# Side-chain substitutions in a nanobody against a Treponema helix-turn-helix domain protein

The starting design is a nanobody that sits across the ends of two helices, and the loops that follow them, in a helix-turn-helix domain protein from Treponema. All structures and outcomes here are computed predictions, not laboratory measurements.

Target sequence: MEKLKIIVGDNIRRLRREYGWTQAYVAENLGVTAPFLTMIESGQRGMSLDLIEKLSELFDVPAASFFVQYSDTSAGVSRQELAALKKRLTLKMIKVIEETLSETNT

Starting nanobody, numbered sequentially along the chain: QVQLVESGGGLVQAGGSLRLSCAASGFTFSRHIMAWYRQAPGKEREWVAAILPDGDRTKYADSVKGRFTISRDNAKNTVYLQMNSLKPEDTAVYYCYVYLGREYWGQGTQVTVSA

Target Tyr19 is the centre of the site, surrounded by the binder's Ile33 in CDR1 and Ala50, Leu52 and Lys59 in CDR2. Framework residues Trp47 and Tyr37 hydrogen-bond to the target backbone at Tyr19 and Gly20, respectively. In CDR3, Tyr97 bonds to the backbone of target Arg17, and Tyr99 rests against target Arg17 and Glu18. The binder's Lys59 and Arg57 reach a second stretch of target backbone, at Leu58 and Asp60. This design is the initial running best.

## 1. Position 33

Serine in place of Ile33 underperforms in silico. The CDR1 isoleucine lies against target Glu18 and Tyr19, whereas the mutant cannot be placed reliably on the target. A small polar side chain probably covers too little of this surface.

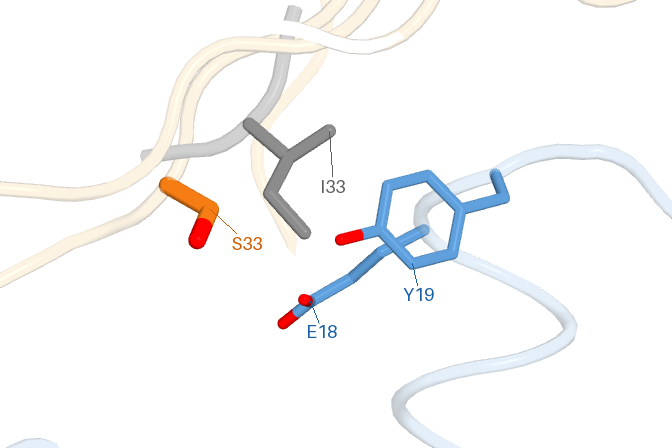
Serine (orange) in place of Ile33 (gray), with target Glu18 and Tyr19 (blue). In every panel, a dashed line is a polar contact in that particular model; the text follows the consensus of the predictions, so the two can differ.

## 2. Positions 35 and 99

With methionine in place of Ala35 and glutamine in place of Tyr99, the design ranks worse. Ala35, in CDR1, only grazes target Tyr19, while Tyr99 covers target Arg17 and Glu18. The mutant's placement is uncertain, and either crowding by methionine or loss of the ring could be responsible.

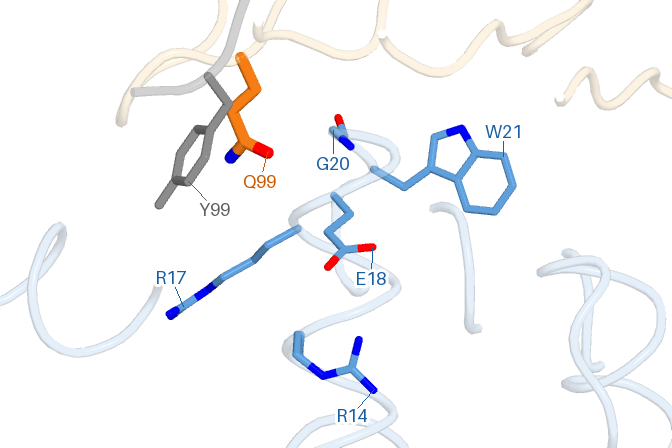
Glutamine in place of Tyr99, with target Arg14, Arg17 and Glu18.

## 3. Positions 33 and 101

Valine in place of Ile33, together with tyrosine in place of Gly101, gives a poorer predicted binder. Valine offers less hydrocarbon to target Glu18 and Tyr19, and tyrosine adds bulk where CDR3 brushes target Asp72. No dependable complex emerges, and the two effects cannot be separated.

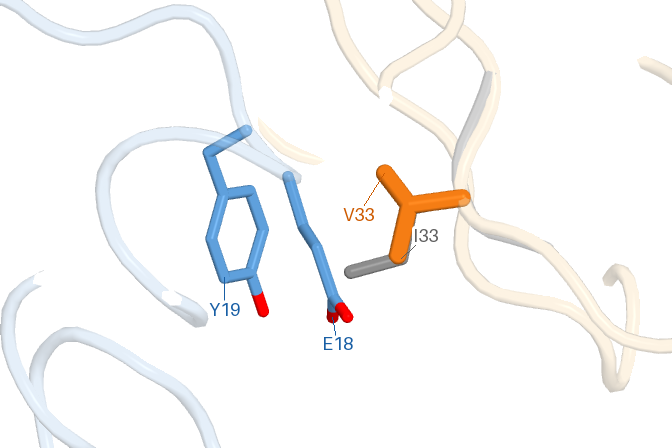
Valine in place of Ile33, overlaid on the earlier pose, with target Glu18 and Tyr19.

## 4. Position 57

Tyrosine in place of Arg57 is predicted to be damaging. The CDR2 arginine lies along target Asp60 and hydrogen-bonds to its backbone. A rigid, neutral ring may suit this acidic spot less well, although the mutant's contacts remain unresolved.

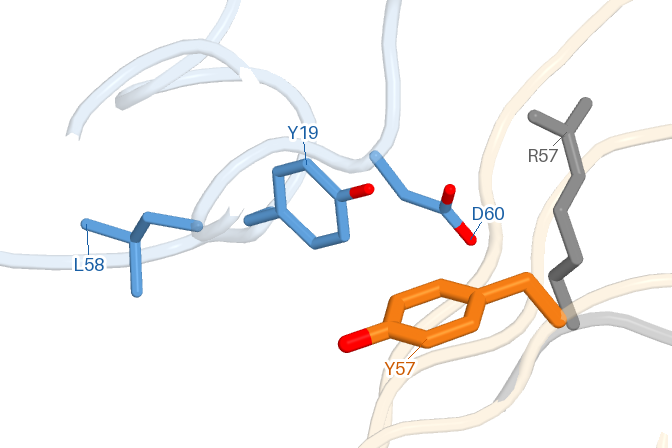
Tyrosine in place of Arg57, overlaid on the earlier pose, with target Tyr19, Leu58 and Asp60.

## 5. Position 99

The predicted effect of arginine in place of Tyr99 is negative. The ring that covers target Arg17 and Glu18 is gone, and the nanobody finds no clear orientation. A flexible cation plausibly packs less well and may be repelled by target Arg17.

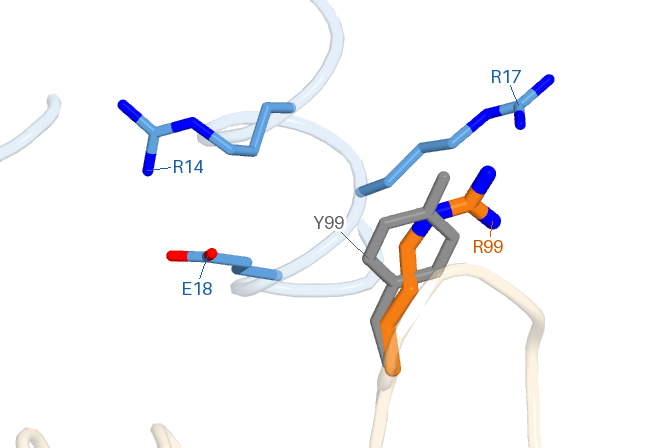
Arginine in place of Tyr99, overlaid on the earlier pose, with target Arg14, Arg17 and Glu18.

## 6. Position 50

Tyrosine in place of Ala50 ranks worse. The alanine methyl already meets target Tyr19, so a ring probably competes for the space that the target side chain occupies. The mutant has no well-defined placement.

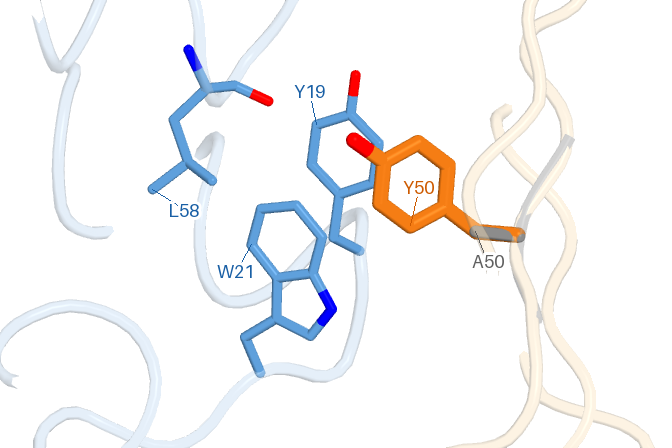
Tyrosine in place of Ala50, overlaid on the earlier pose, with target Tyr19, Trp21 and Leu58.

## 7. Position 33

Alanine in place of Ile33 makes a poorer predicted binder, again without a trustworthy complex. Because alanine is nonpolar, the defect it shares with serine appears to be size: neither is likely to span target Glu18 and Tyr19 as isoleucine does.

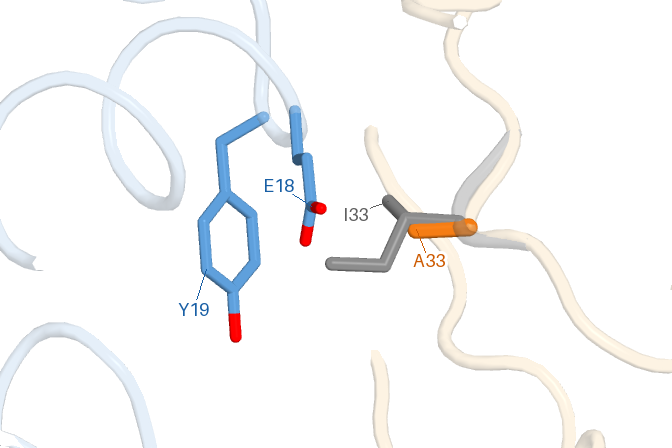
Alanine in place of Ile33, overlaid on the earlier pose, with target Glu18 and Tyr19.

## 8. Position 57

The mutant with valine in place of Arg57 underperforms in silico. Its orientation is uncertain, but valine's side chain cannot reproduce the hydrogen bond to target Asp60. Together with the tyrosine result, this suggests that the starting design relies on arginine's reach or charge.

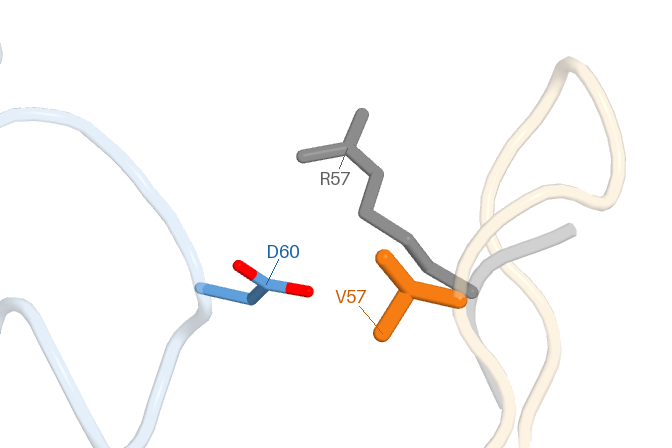
Valine in place of Arg57, overlaid on the earlier pose, with target Asp60.

## 9. Position 99

Aspartate in place of Tyr99 has a negative predicted effect and leaves the complex ill-defined. A carboxylate might complement target Arg17, but it would also neighbour target Glu18. Since both charges fare poorly, the broad packing surface of tyrosine seems to matter more.

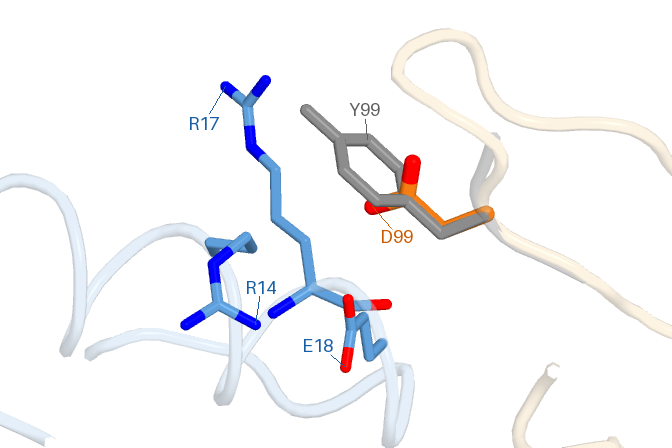
Aspartate in place of Tyr99, overlaid on the earlier pose, with target Arg14, Arg17 and Glu18.

## 10. Positions 30 and 31

Threonine in place of Ser30, combined with serine in place of Arg31, is predicted to be tolerated, ranking about the same. Neither residue at position 30 engages the target consistently, and position 31 loses only a glancing contact with target Ser78 and Arg79. This part of CDR1 appears peripheral, and the starting design remains the running best.

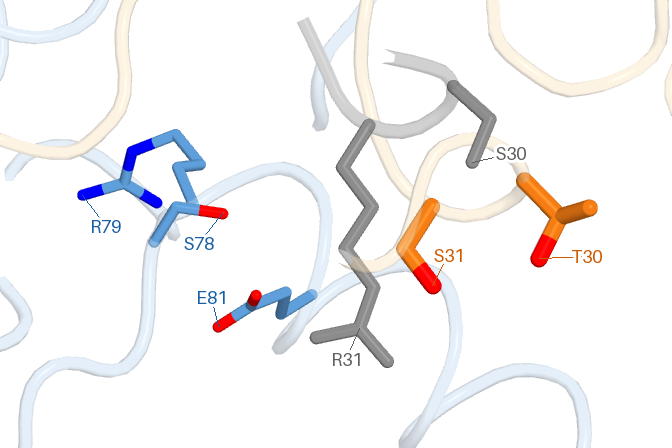
Threonine and serine in place of Ser30 and Arg31, with target Ser78, Arg79 and Glu81.

## 11. Positions 52 and 100

With arginine in place of Leu52 and valine in place of Leu100, the mutant outperforms the starting design in silico. Whereas leucine simply rests on target Tyr19, Arg52 hydrogen-bonds to that residue and to the backbone of target Phe59, and lies against target Asp60. The binder's Arg57 meanwhile loses its backbone bond there.

In CDR3, position 100 merely trades a faint contact with target Asp72 for one with Ser74. The long, hydrogen-donating arginine is thus the likelier contributor, though its effect is not isolated. Both substitutions enter the running best.

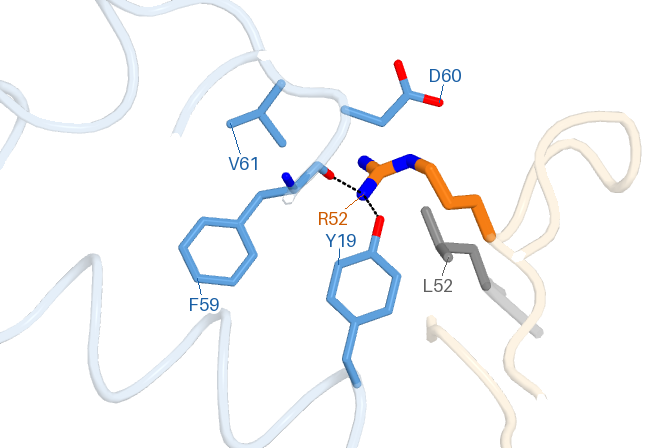
Arginine in place of Leu52, with target Tyr19, Phe59 and Asp60.

## 12. Position 52

Asparagine in place of Arg52 ranks far worse than the new running best. No reliable complex is obtained. The amide can donate hydrogen bonds, but it is uncharged and probably too short to bridge target Tyr19 and Phe59.

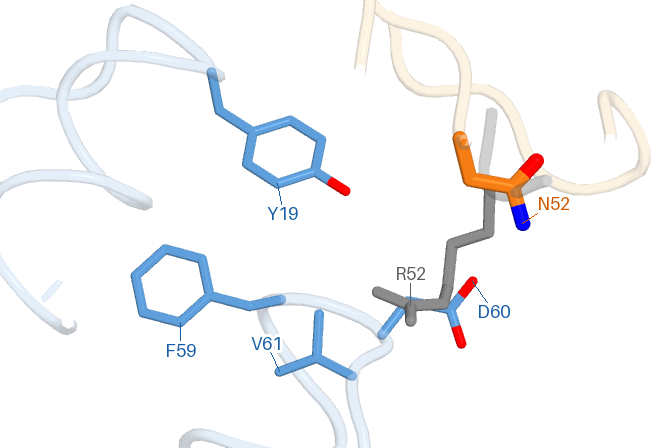
Asparagine in place of Arg52, with target Tyr19, Phe59 and Asp60.

## 13. Positions 52 and 101

Methionine in place of Arg52, with arginine in place of Gly101, yields a much poorer predicted binder. Methionine touches target Tyr19 without arginine's hydrogen bonds, and the binder's Trp47 loses its backbone bond to the same residue. Arg101 finds no lasting partner, whereas glycine skims target Ser74. The missing bonds are a plausible cause, but either substitution may contribute.

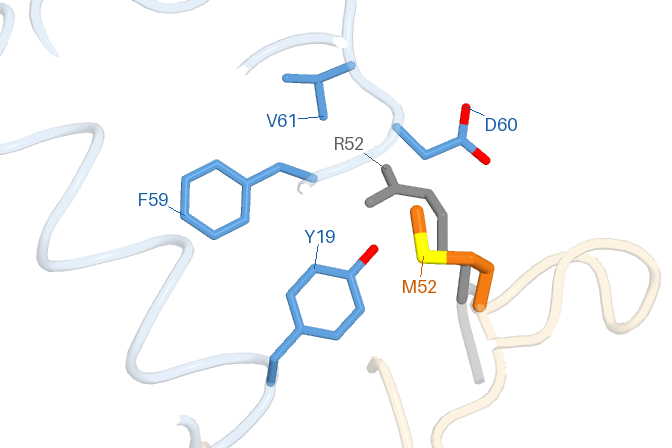
Methionine in place of Arg52, with target Tyr19, Phe59 and Asp60.

## 14. Position 99

Histidine in place of Tyr99 underperforms in silico. The smaller ring stays against target Arg17 but no longer covers Glu18. Elsewhere in the binder, Arg52 gains a backbone bond to target Asp60, while Trp47 loses its bond to target Tyr19. Aromatic character alone appears insufficient without tyrosine's extent.

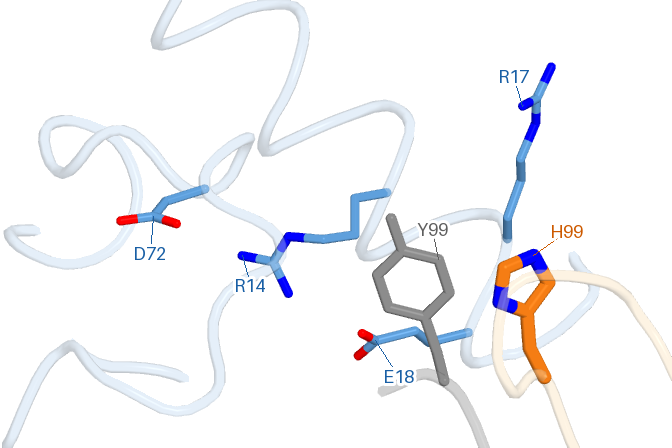
Histidine in place of Tyr99, with target Arg14, Arg17 and Glu18.

## 15. Positions 52 and 97

Glycine in place of Arg52 and histidine in place of Tyr97 are together predicted to be severely damaging. The pair removes the side chains that bond to target Tyr19, Phe59 and Arg17, and the nanobody can no longer be positioned with confidence. The share of each substitution is unknown.

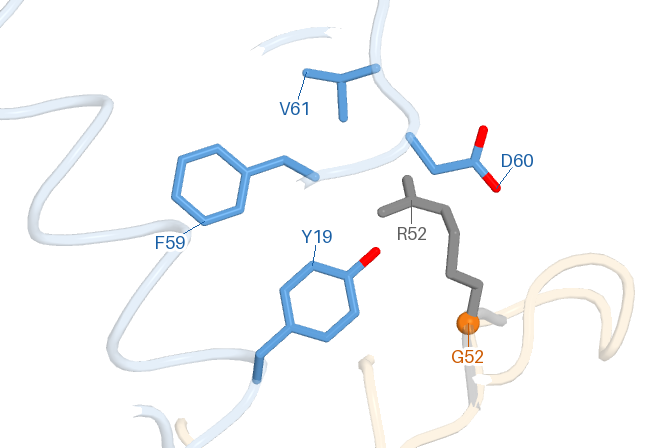
Glycine in place of Arg52, overlaid on the earlier pose, with target Tyr19, Phe59 and Asp60.

## 16. Position 52

For tyrosine in place of Arg52, the predicted effect is strongly negative. The new contacts cannot be established, but bulk with a hydroxyl seems a poor substitute for a flexible, charged side chain that reaches both target Tyr19 and the Phe59 backbone.

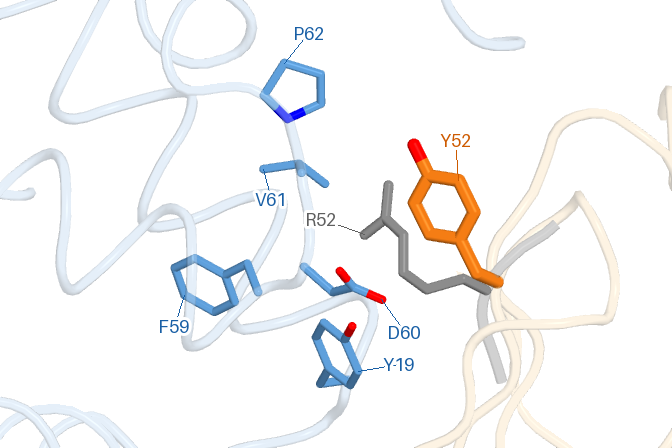
Tyrosine in place of Arg52, with target Tyr19, Phe59, Asp60 and Pro62.

## 17. Position 33

Phenylalanine in place of Ile33 is predicted to be advantageous and joins the running best. The ring meets the same target residues, Glu18 and Tyr19, and probably covers them more fully, consistent with the poor showing of smaller side chains. Nearby, the binder's Arg52 exchanges packing against target Asp60 for a hydrogen bond to its backbone, and Arg57 regains its own bond there.

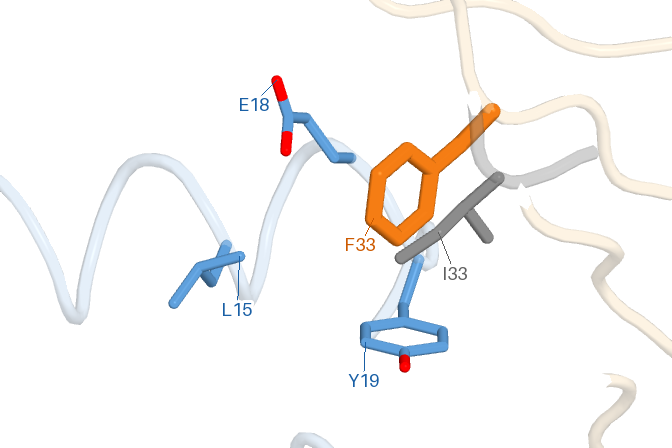
Phenylalanine in place of Ile33, with target Leu15, Glu18 and Tyr19.

## 18. Position 56

Isoleucine in place of Asp56 ranks better and is carried forward. Neither side chain at this CDR2 position makes persistent contact with the target, and neighbouring Arg57 loses its hydrogen bond, packing and salt bridge with target Asp60. The contacts do not explain the gain, though they suggest that those Arg57 interactions are dispensable once Arg52 is present.

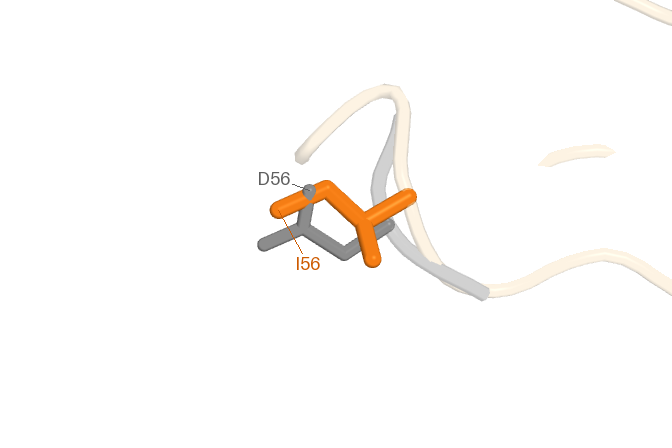
Isoleucine in place of Asp56, with no target residue near enough to draw.

## 19. Position 50

Tryptophan in place of Ala50 ranks far worse than the running best. Alanine fits against target Tyr19, whereas the mutant settles into no convincing arrangement. As with tyrosine here, a large ring probably obstructs the centre of the interface.

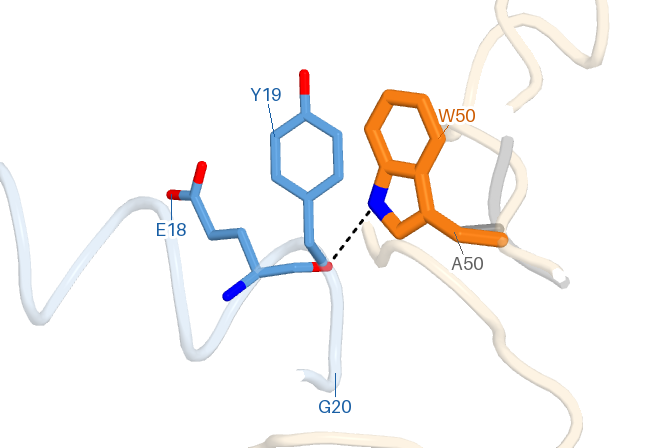
Tryptophan in place of Ala50, with target Glu18, Tyr19 and Gly20.

## The final design and the target's preferences

The best design overall is mutant 18, carrying Phe33, Arg52, Ile56 and Val100. It ranks far better than the starting design, and its interface is predicted with confidence.

Final sequence: QVQLVESGGGLVQAGGSLRLSCAASGFTFSRHFMAWYRQAPGKEREWVAAIRPDGIRTKYADSVKGRFTISRDNAKNTVYLQMNSLKPEDTAVYYCYVYVGREYWGQGTQVTVSA

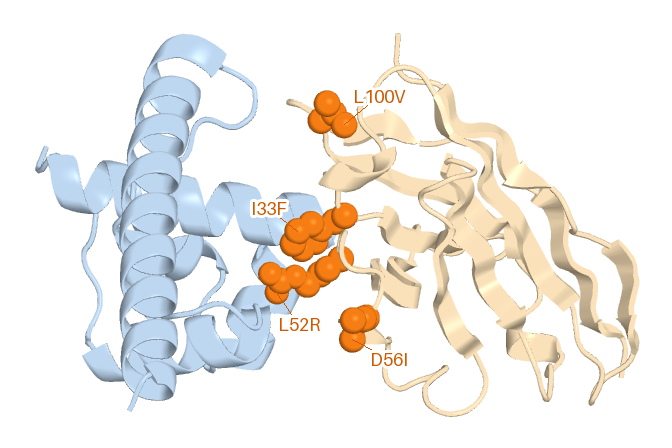
The final complex, with the target pale blue, the binder pale orange and the substituted side chains as orange spheres.

The predictions favor a binder that encloses target Tyr19 and hydrogen-bonds to the nearby backbone. This calls for a large hydrophobic residue at position 33, preferably phenylalanine, a small alanine at 50, and arginine at 52 to link target Tyr19 with the Phe59 and Asp60 backbone. Tyrosine is preferred at 99, across target Arg17 and Glu18. The binder's Tyr37, Trp47, Lys59 and Tyr97 supply further backbone bonds, and Glu103 forms a salt bridge with target Arg17, although none is tested alone. Isoleucine at 56 is favored for reasons that remain unclear.

The same predictions argue against shrinking position 33, placing a ring at 50, replacing Arg52, or exchanging Tyr99 for a charged or smaller residue. They also favor keeping Arg57, at least while position 52 is leucine.